Editing a helical minibinder against a bacterial retroviral-type aspartyl protease

The target was a bacterial protein of the retroviral aspartyl protease family, possibly a single domain of it. The site combined strands, loops and a short helix, with exposed hydrophobic side chains bordered by glutamates. Every structure and every verdict on binding here came from computation, with no experiment behind it.

Target sequence: MGTFHVKFTIRNPANPERSLHLEGLVDSGAHFTQVPMTLLEQIGLIPFGTRRVQYADGTVISKPVASAEIQIGDEVTPTVILCGGPSDLILLGAFTLEGLNLGVDPVRKTLVPLIAPQA

Starting binder, 90 residues: MKKKKKKYMPRWIRRAKRFLIRLFRKIKRLRKKKKKKHHHHKDDDRRLRRLSERVEVYYNYGSRRYPDNPELLKEIKKILDKIKKVLKKQ

The two are predicted to dock like this:
Amino acid sequence: MGTFHVKFTIRNPANPERSLHLEGLVDSGAHFTQVPMTLLEQIGLIPFGTRRVQYADGTVISKPVASAEIQIGDEVTPTVILCGGPSDLILLGAFTLEGLNLGVDPVRKTLVPLIAPQA
Amino acid sequence: MKKKKKKYMPRWIRRAKRFLIRLFRKIKRLRKKKKKKHHHHKDDDRRLRRLSERVEVYYNYGSRRYPDNPELLKEIKKILDKIKKVLKKQ
Repeated sequence: MGTFHVKFTIRNPANPERSLHLEGLVDSGAHFTQVPMTLLEQIGLIPFGTRRVQYADGTVISKPVASAEIQIGDEVTPTVILCGGPSDLILLGAFTLEGLNLGVDPVRKTLVPLIAPQA
Repeated sequence: MKKKKKKYMPRWIRRAKRFLIRLFRKIKRLRKKKKKKHHHHKDDDRRLRRLSERVEVYYNYGSRRYPDNPELLKEIKKILDKIKKVLKKQ
């Protein structure tokens, strides 16, 4: 089981003083970060489009997406966020973690800095 | 004449931009070598599509975070256009 929770800050890019401190589930199988819409509304994030996503059972749906800034420790990245429903989990996806230069150690259940090969 | 103002670009954006440019140039160089053997670039195309996705995210973010810095947006757009041009040469 490579899942565990991580604390992060999410900010509204247009008004970065509007932010939330959240705890999300790190799931290496999730590509995009997902946050319930009710939380995004608290900091004024407004969807700008939609993205088709596929679930494990093969179902494909369109979800609203928003532009956000996510910070963990000293690392900050812009990212796209899937706007979830009220019962959806808060997920930290691979796209966001890559932007933070972070990887997952599934044995230790922690985030680790990515050490990229030097070019 | 006052010129000093908000050209602030956080360190992580500057680092990400430098990384994106370097990665794009590396992929372009590798595609040039593979062209001498065969015309299969599927892994490189996948990497370019992922890079394009991230650059688009930076563009959408930058337009909201730094609306008064159109030169930043132009530079990001140039990178995106170059990636898409390489992808279309398939």

The binder's second helix made most of the starting interface, lying across target P13, P78, V80 and F95. Its first helix added W12 against target P78 and R15 against target E75. Each candidate was built on the incumbent, meaning the best design so far, and compared with it.

The first candidate, R54F in the second helix, came out far behind in the prediction. Binder R54 had rested against target F95, hydrogen bonded to its backbone and formed a salt bridge with target E98. The variant could not be placed reliably, plausibly because phenylalanine offers neither the charge nor a side-chain hydrogen bond donor.

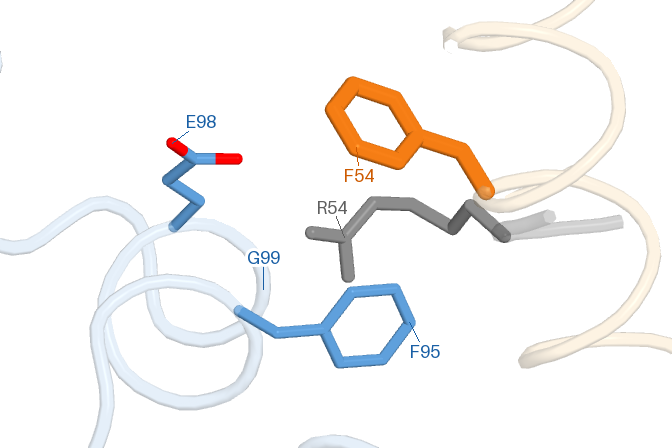
R54F laid onto the earlier pose near target F95, E98 and G99, with the old side chain gray, the new one orange and target residues blue. The close-ups each come from a single predicted structure, whose polar contacts are dashed; a bond that most other predictions lack is treated as absent in the text.

With R64Y and R65K together, computed binding fell sharply. Toward the end of the second helix, R64 had lain against target F48 and S67, and R65 against the loop prolines P13 and P16. No trustworthy pose remained, so I could not tell whether the bulky tyrosine, the loss of arginine's flat tip at 65, or both were responsible.

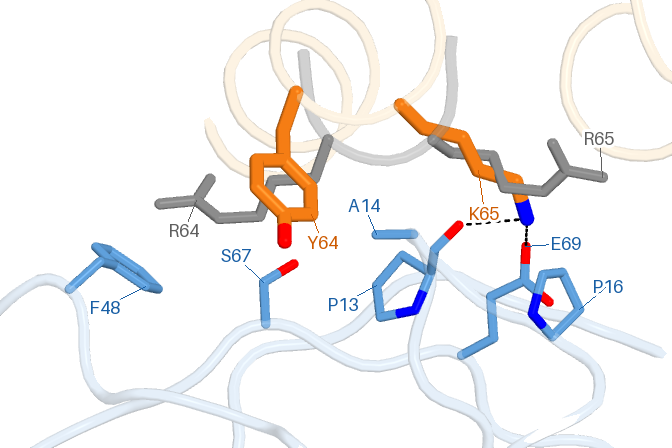
R64Y and R65K near target P13, P16, F48 and S67.

E53P with Y61L also landed far behind in the prediction. Binder E53 had hydrogen bonded to target H31 and touched F32 and F95, while Y61 had sat against target P13, E69 and P78, hydrogen bonding to E69. Proline tends to disrupt a helix and leucine lacks a flat ring, so either could have left the placement as uncertain as it was.

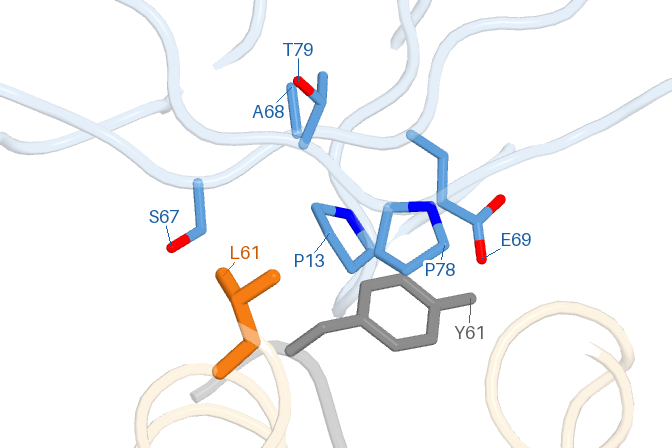
Y61L near target P13, E69 and P78.

Pairing V57M with Y61F sent computed binding steeply down. Binder V57 had nestled among target P78, T79, V80 and F95, where a longer methionine might not fit. The other edit removed the hydroxyl that bonded to target E69. With no dependable pose, this candidate alone could not separate the two effects.

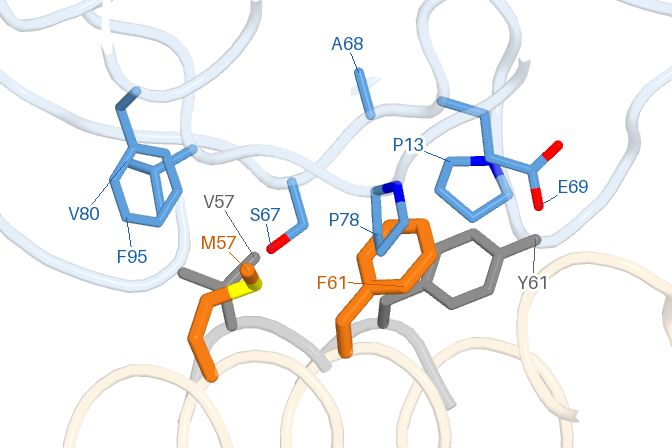
V57M and Y61F near target P13, E69, P78, V80 and F95.

Y61D alone came out far behind in the prediction. It gave no credible pose, and chemistry suggested why: aspartate removed the ring between the target's prolines and would have put a negative charge near target E69.

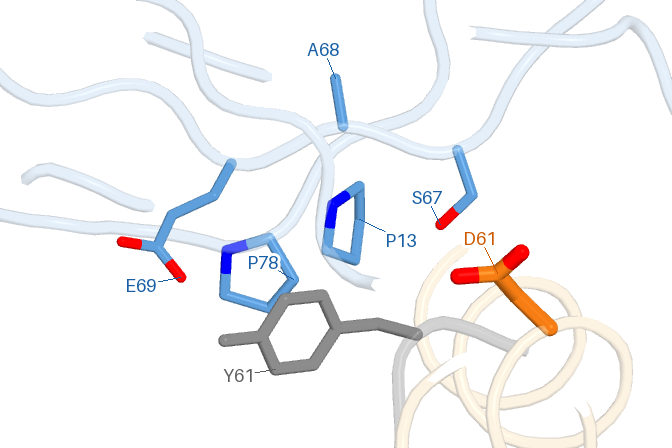
Y61D laid onto the earlier pose near target P13, E69 and P78.

R15K with R64T left computed binding about level, and the starting design stayed the incumbent. Lysine only grazed target E75, where arginine had made a salt bridge, and T64 moved from target F48 and S67 to P13 and A14. Either both edits were tolerated or their effects cancelled.

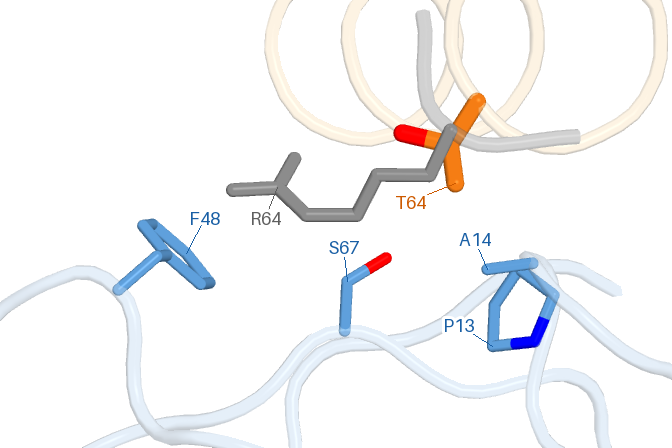
R64T near target P13, A14, F48 and S67.

Y61F by itself came out ahead in the prediction and became the incumbent. The ring lost the hydrogen bond to target E69 but still lay against P13, E69 and P78, and now reached A68. Binder R64 gained target P13, while V57 lost P78. I inferred that this spot valued the ring more than the hydroxyl. The result also pointed to V57M as the trouble in the earlier pair.

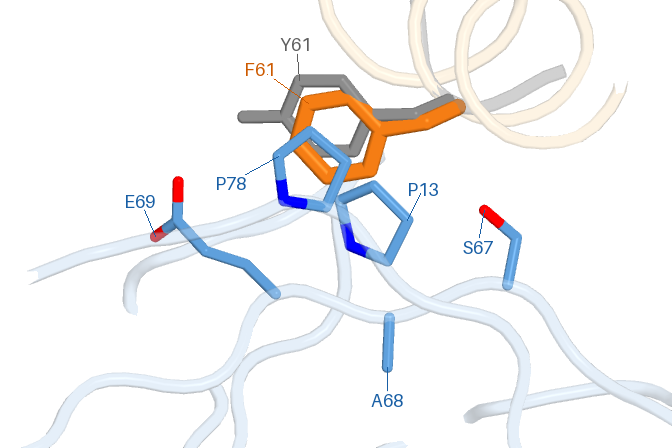
Y61F near target P13, A68, E69 and P78.

R54F, tried on this new incumbent, drove computed binding far down. Once more there was no reliable pose without the arginine's links to target F95 and E98. The phenylalanine at 61 evidently could not compensate.

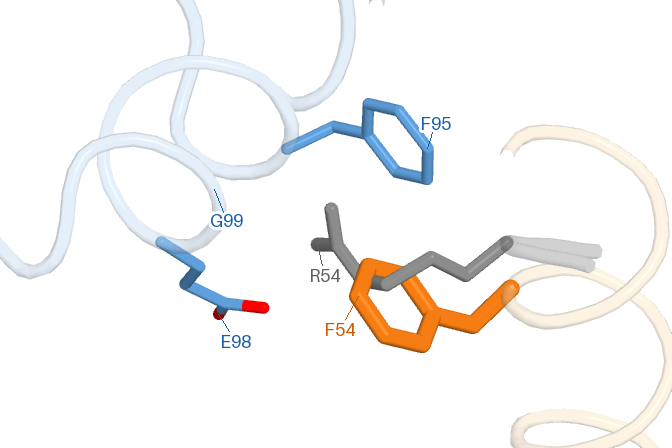
R54F laid onto the earlier pose near target F95, E98 and G99.

W12F in the first helix came out behind in the prediction. Tryptophan had pressed against target P78, whereas the smaller ring hardly reached it, which probably explained the drop. Binder V57 regained P78, but R64 lost target P13, and E53 lost both target F95 and a salt bridge to target R51.

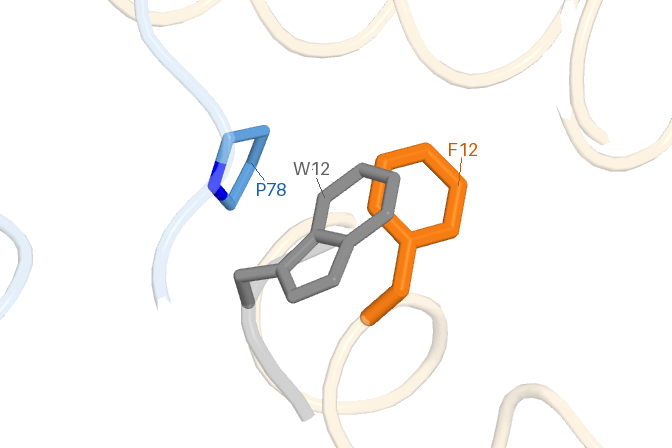
W12F beside target P78, with the old binder laid onto the new pose.

Computed binding dropped heavily with E53D and R65K. A shorter aspartate might have fallen short of target H31 and R51, and lysine might have covered target P13 and P16 less well, but the pose was too uncertain to check. R65K had now featured in two poor pairs, which made it a suspect without isolating it.

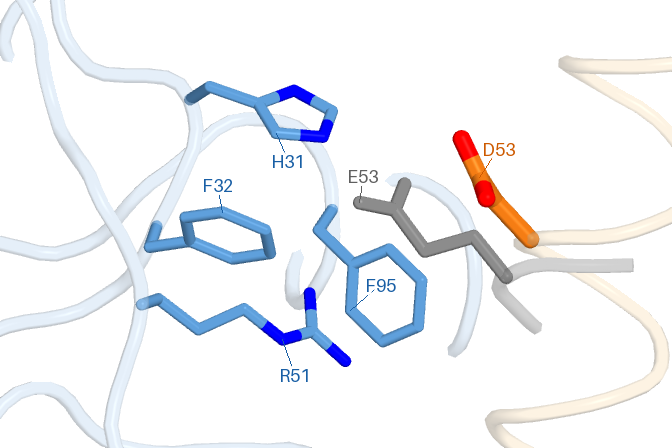
E53D laid onto the earlier pose near target H31, F32, R51 and F95.

R64L with K84Y raised computed binding, and both were carried forward. Leucine kept the contact with target P13 and gave up F48, while position 84, in the third helix, had no lasting target contact before or after. Binder E53 also let go of target R51 and F95, so those contacts seemed dispensable. Leucine suits both a helix and a nonpolar neighbour like proline, but the contacts did not explain the gain, and neither edit could claim it alone.

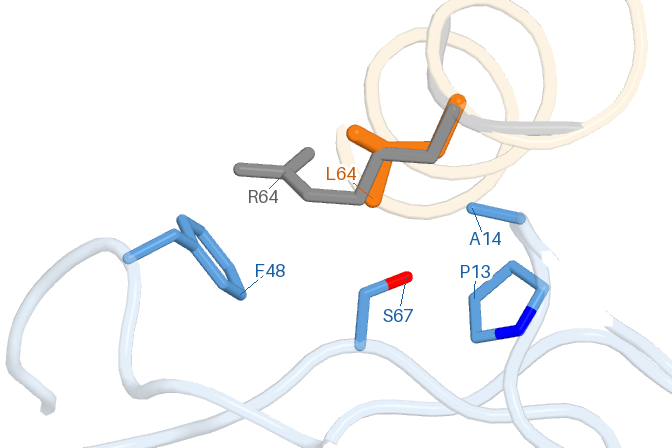
R64L near target P13, A14, F48 and S67.

The candidate carrying F19W and G62T came out ahead in the prediction and took over as incumbent. W19, in the first helix, just brushed target E98, and position 62, in the second, remained without steady target contact. Binder W12 additionally settled against target V76. The edits may have adjusted how the helices sat, though their shares were unknown.

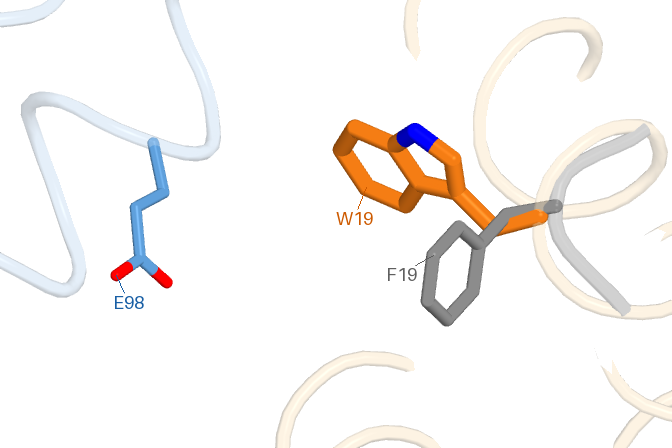
F19W near target E98.

L51V with R54F put the design far behind in the prediction. Binder position 51 made no steady contact either way. This time a pose was available: F54 lay against target F95 and E98 but lacked the backbone hydrogen bond and the salt bridge. Binder E53 regained F95, and R15 lost a hydrogen bond to the backbone of target G99. Nonpolar contact at 54 apparently could not replace the polar links.

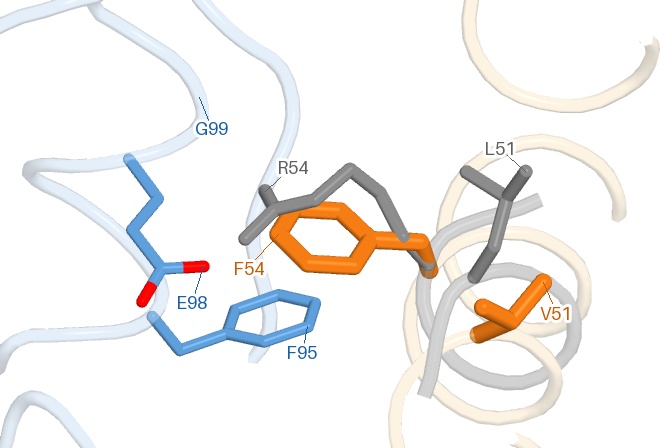
R54F and L51V with target F95, E98 and G99.

For R54F with Y58W, computed binding again went down by a large margin. F54 touched only target F95, W58 leaned on target P78 as tyrosine had, and binder W12 lost target V76. Since R54F had been so costly alone, this said little about tryptophan at 58.

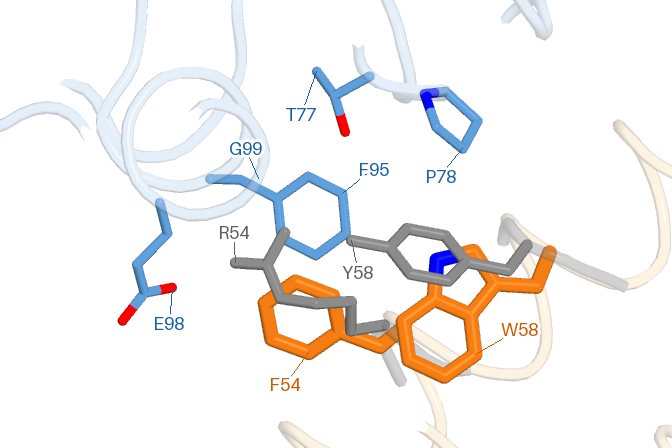
R54F and Y58W near target P78, F95 and E98.

R50Q with F61Y fell behind in the prediction. Neutral glutamine gave up the salt bridge from binder R50, in the second helix, to target E98. Tyrosine kept the ring contacts and restored the hydrogen bond to target E69, while binder W12 lost target V76. This agreed with the earlier preference for phenylalanine, although the missing salt bridge could also have contributed.

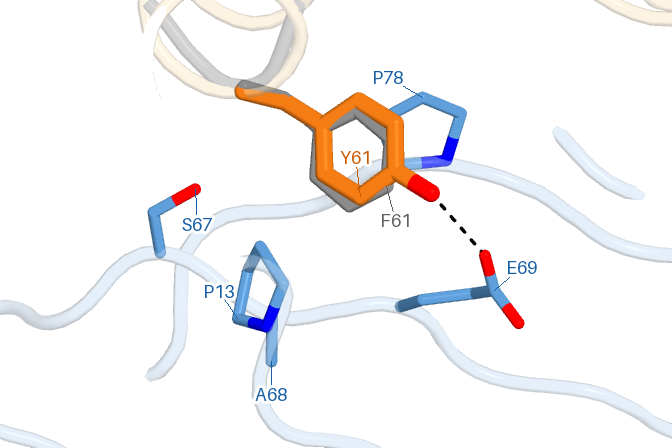
F61Y near target P13, A68, E69 and P78.

H40L with R54L took computed binding a long way down. Binder position 40, early in the second helix, had no steady target contact. Leucine at 54 kept only the nonpolar contact with target F95. Binder N60 gained target F48, but W12 lost V76 and R15 lost G99 and N101. Like phenylalanine, leucine could not supply arginine's polar bonds, which was the likeliest cause.

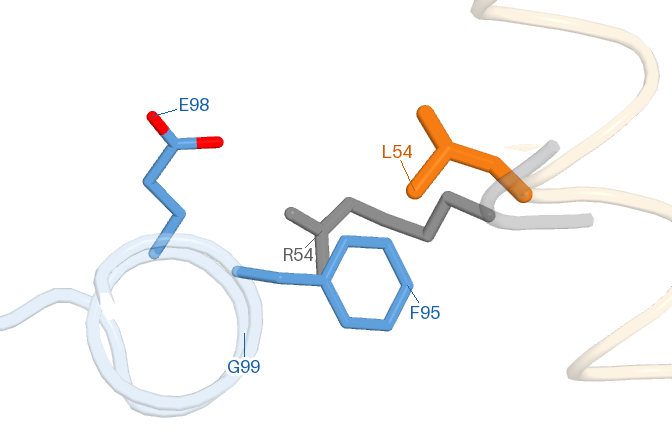
R54L near target F95, E98 and G99.

V57Y with R65F ended up far behind in the prediction. No convincing pose emerged. Tyrosine was probably too large for valine's place against target T79, V80 and F95, echoing methionine, but the arginine against target P13 and P16 had been removed as well.

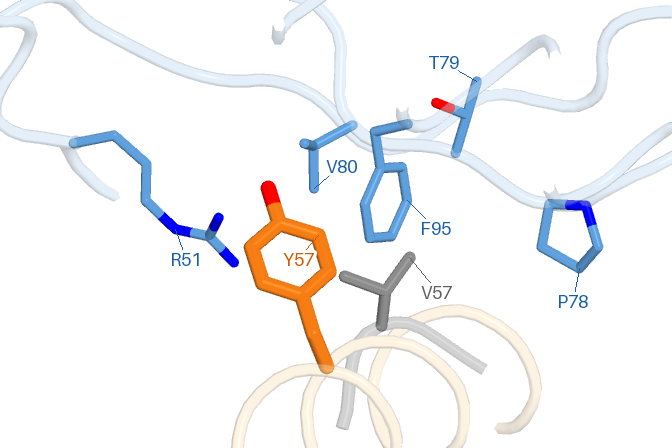
V57Y laid onto the earlier pose near target P78, T79, V80 and F95.

The best design overall was the incumbent carrying F19W, Y61F, G62T, R64L and K84Y. It came out far ahead of the start in the prediction, with a confidently modelled interface.

Final sequence: MKKKKKKYMPRWIRRAKRWLIRLFRKIKRLRKKKKKKHHHHKDDDRRLRRLSERVEVYYNFTSLRYPDNPELLKEIKKILDKIYKVLKKQ

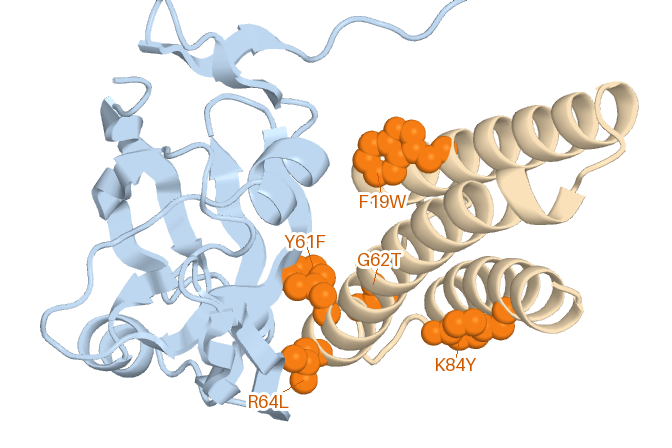
The whole final complex, with the target pale blue, the binder pale orange and side chains that differ from the start as orange spheres.

For this target, the predictions favored a hydrophobic helix face anchored by arginine. The clearest preference was for binder R54, bonding to the backbone of target F95 and pairing with E98. They also favored phenylalanine at binder 61, between target P13 and P78, and a large tryptophan at 12, against target V76 and P78. A compact valine at 57 appeared to suit target T79, V80 and F95, and binder Y58 added cover over P78.

Around that core, the best model placed binder R11 and R15 against target E75, R50 against E98, and L64 and R65 along the proline loop, with R15 also reaching target G99 and N101. None of these was tested alone. The predictions argued against nonpolar replacements at 54, aspartate at 61 and a smaller ring at 12. More tentatively, because the evidence came from paired edits, they argued against extra bulk at 57 and against replacing R65.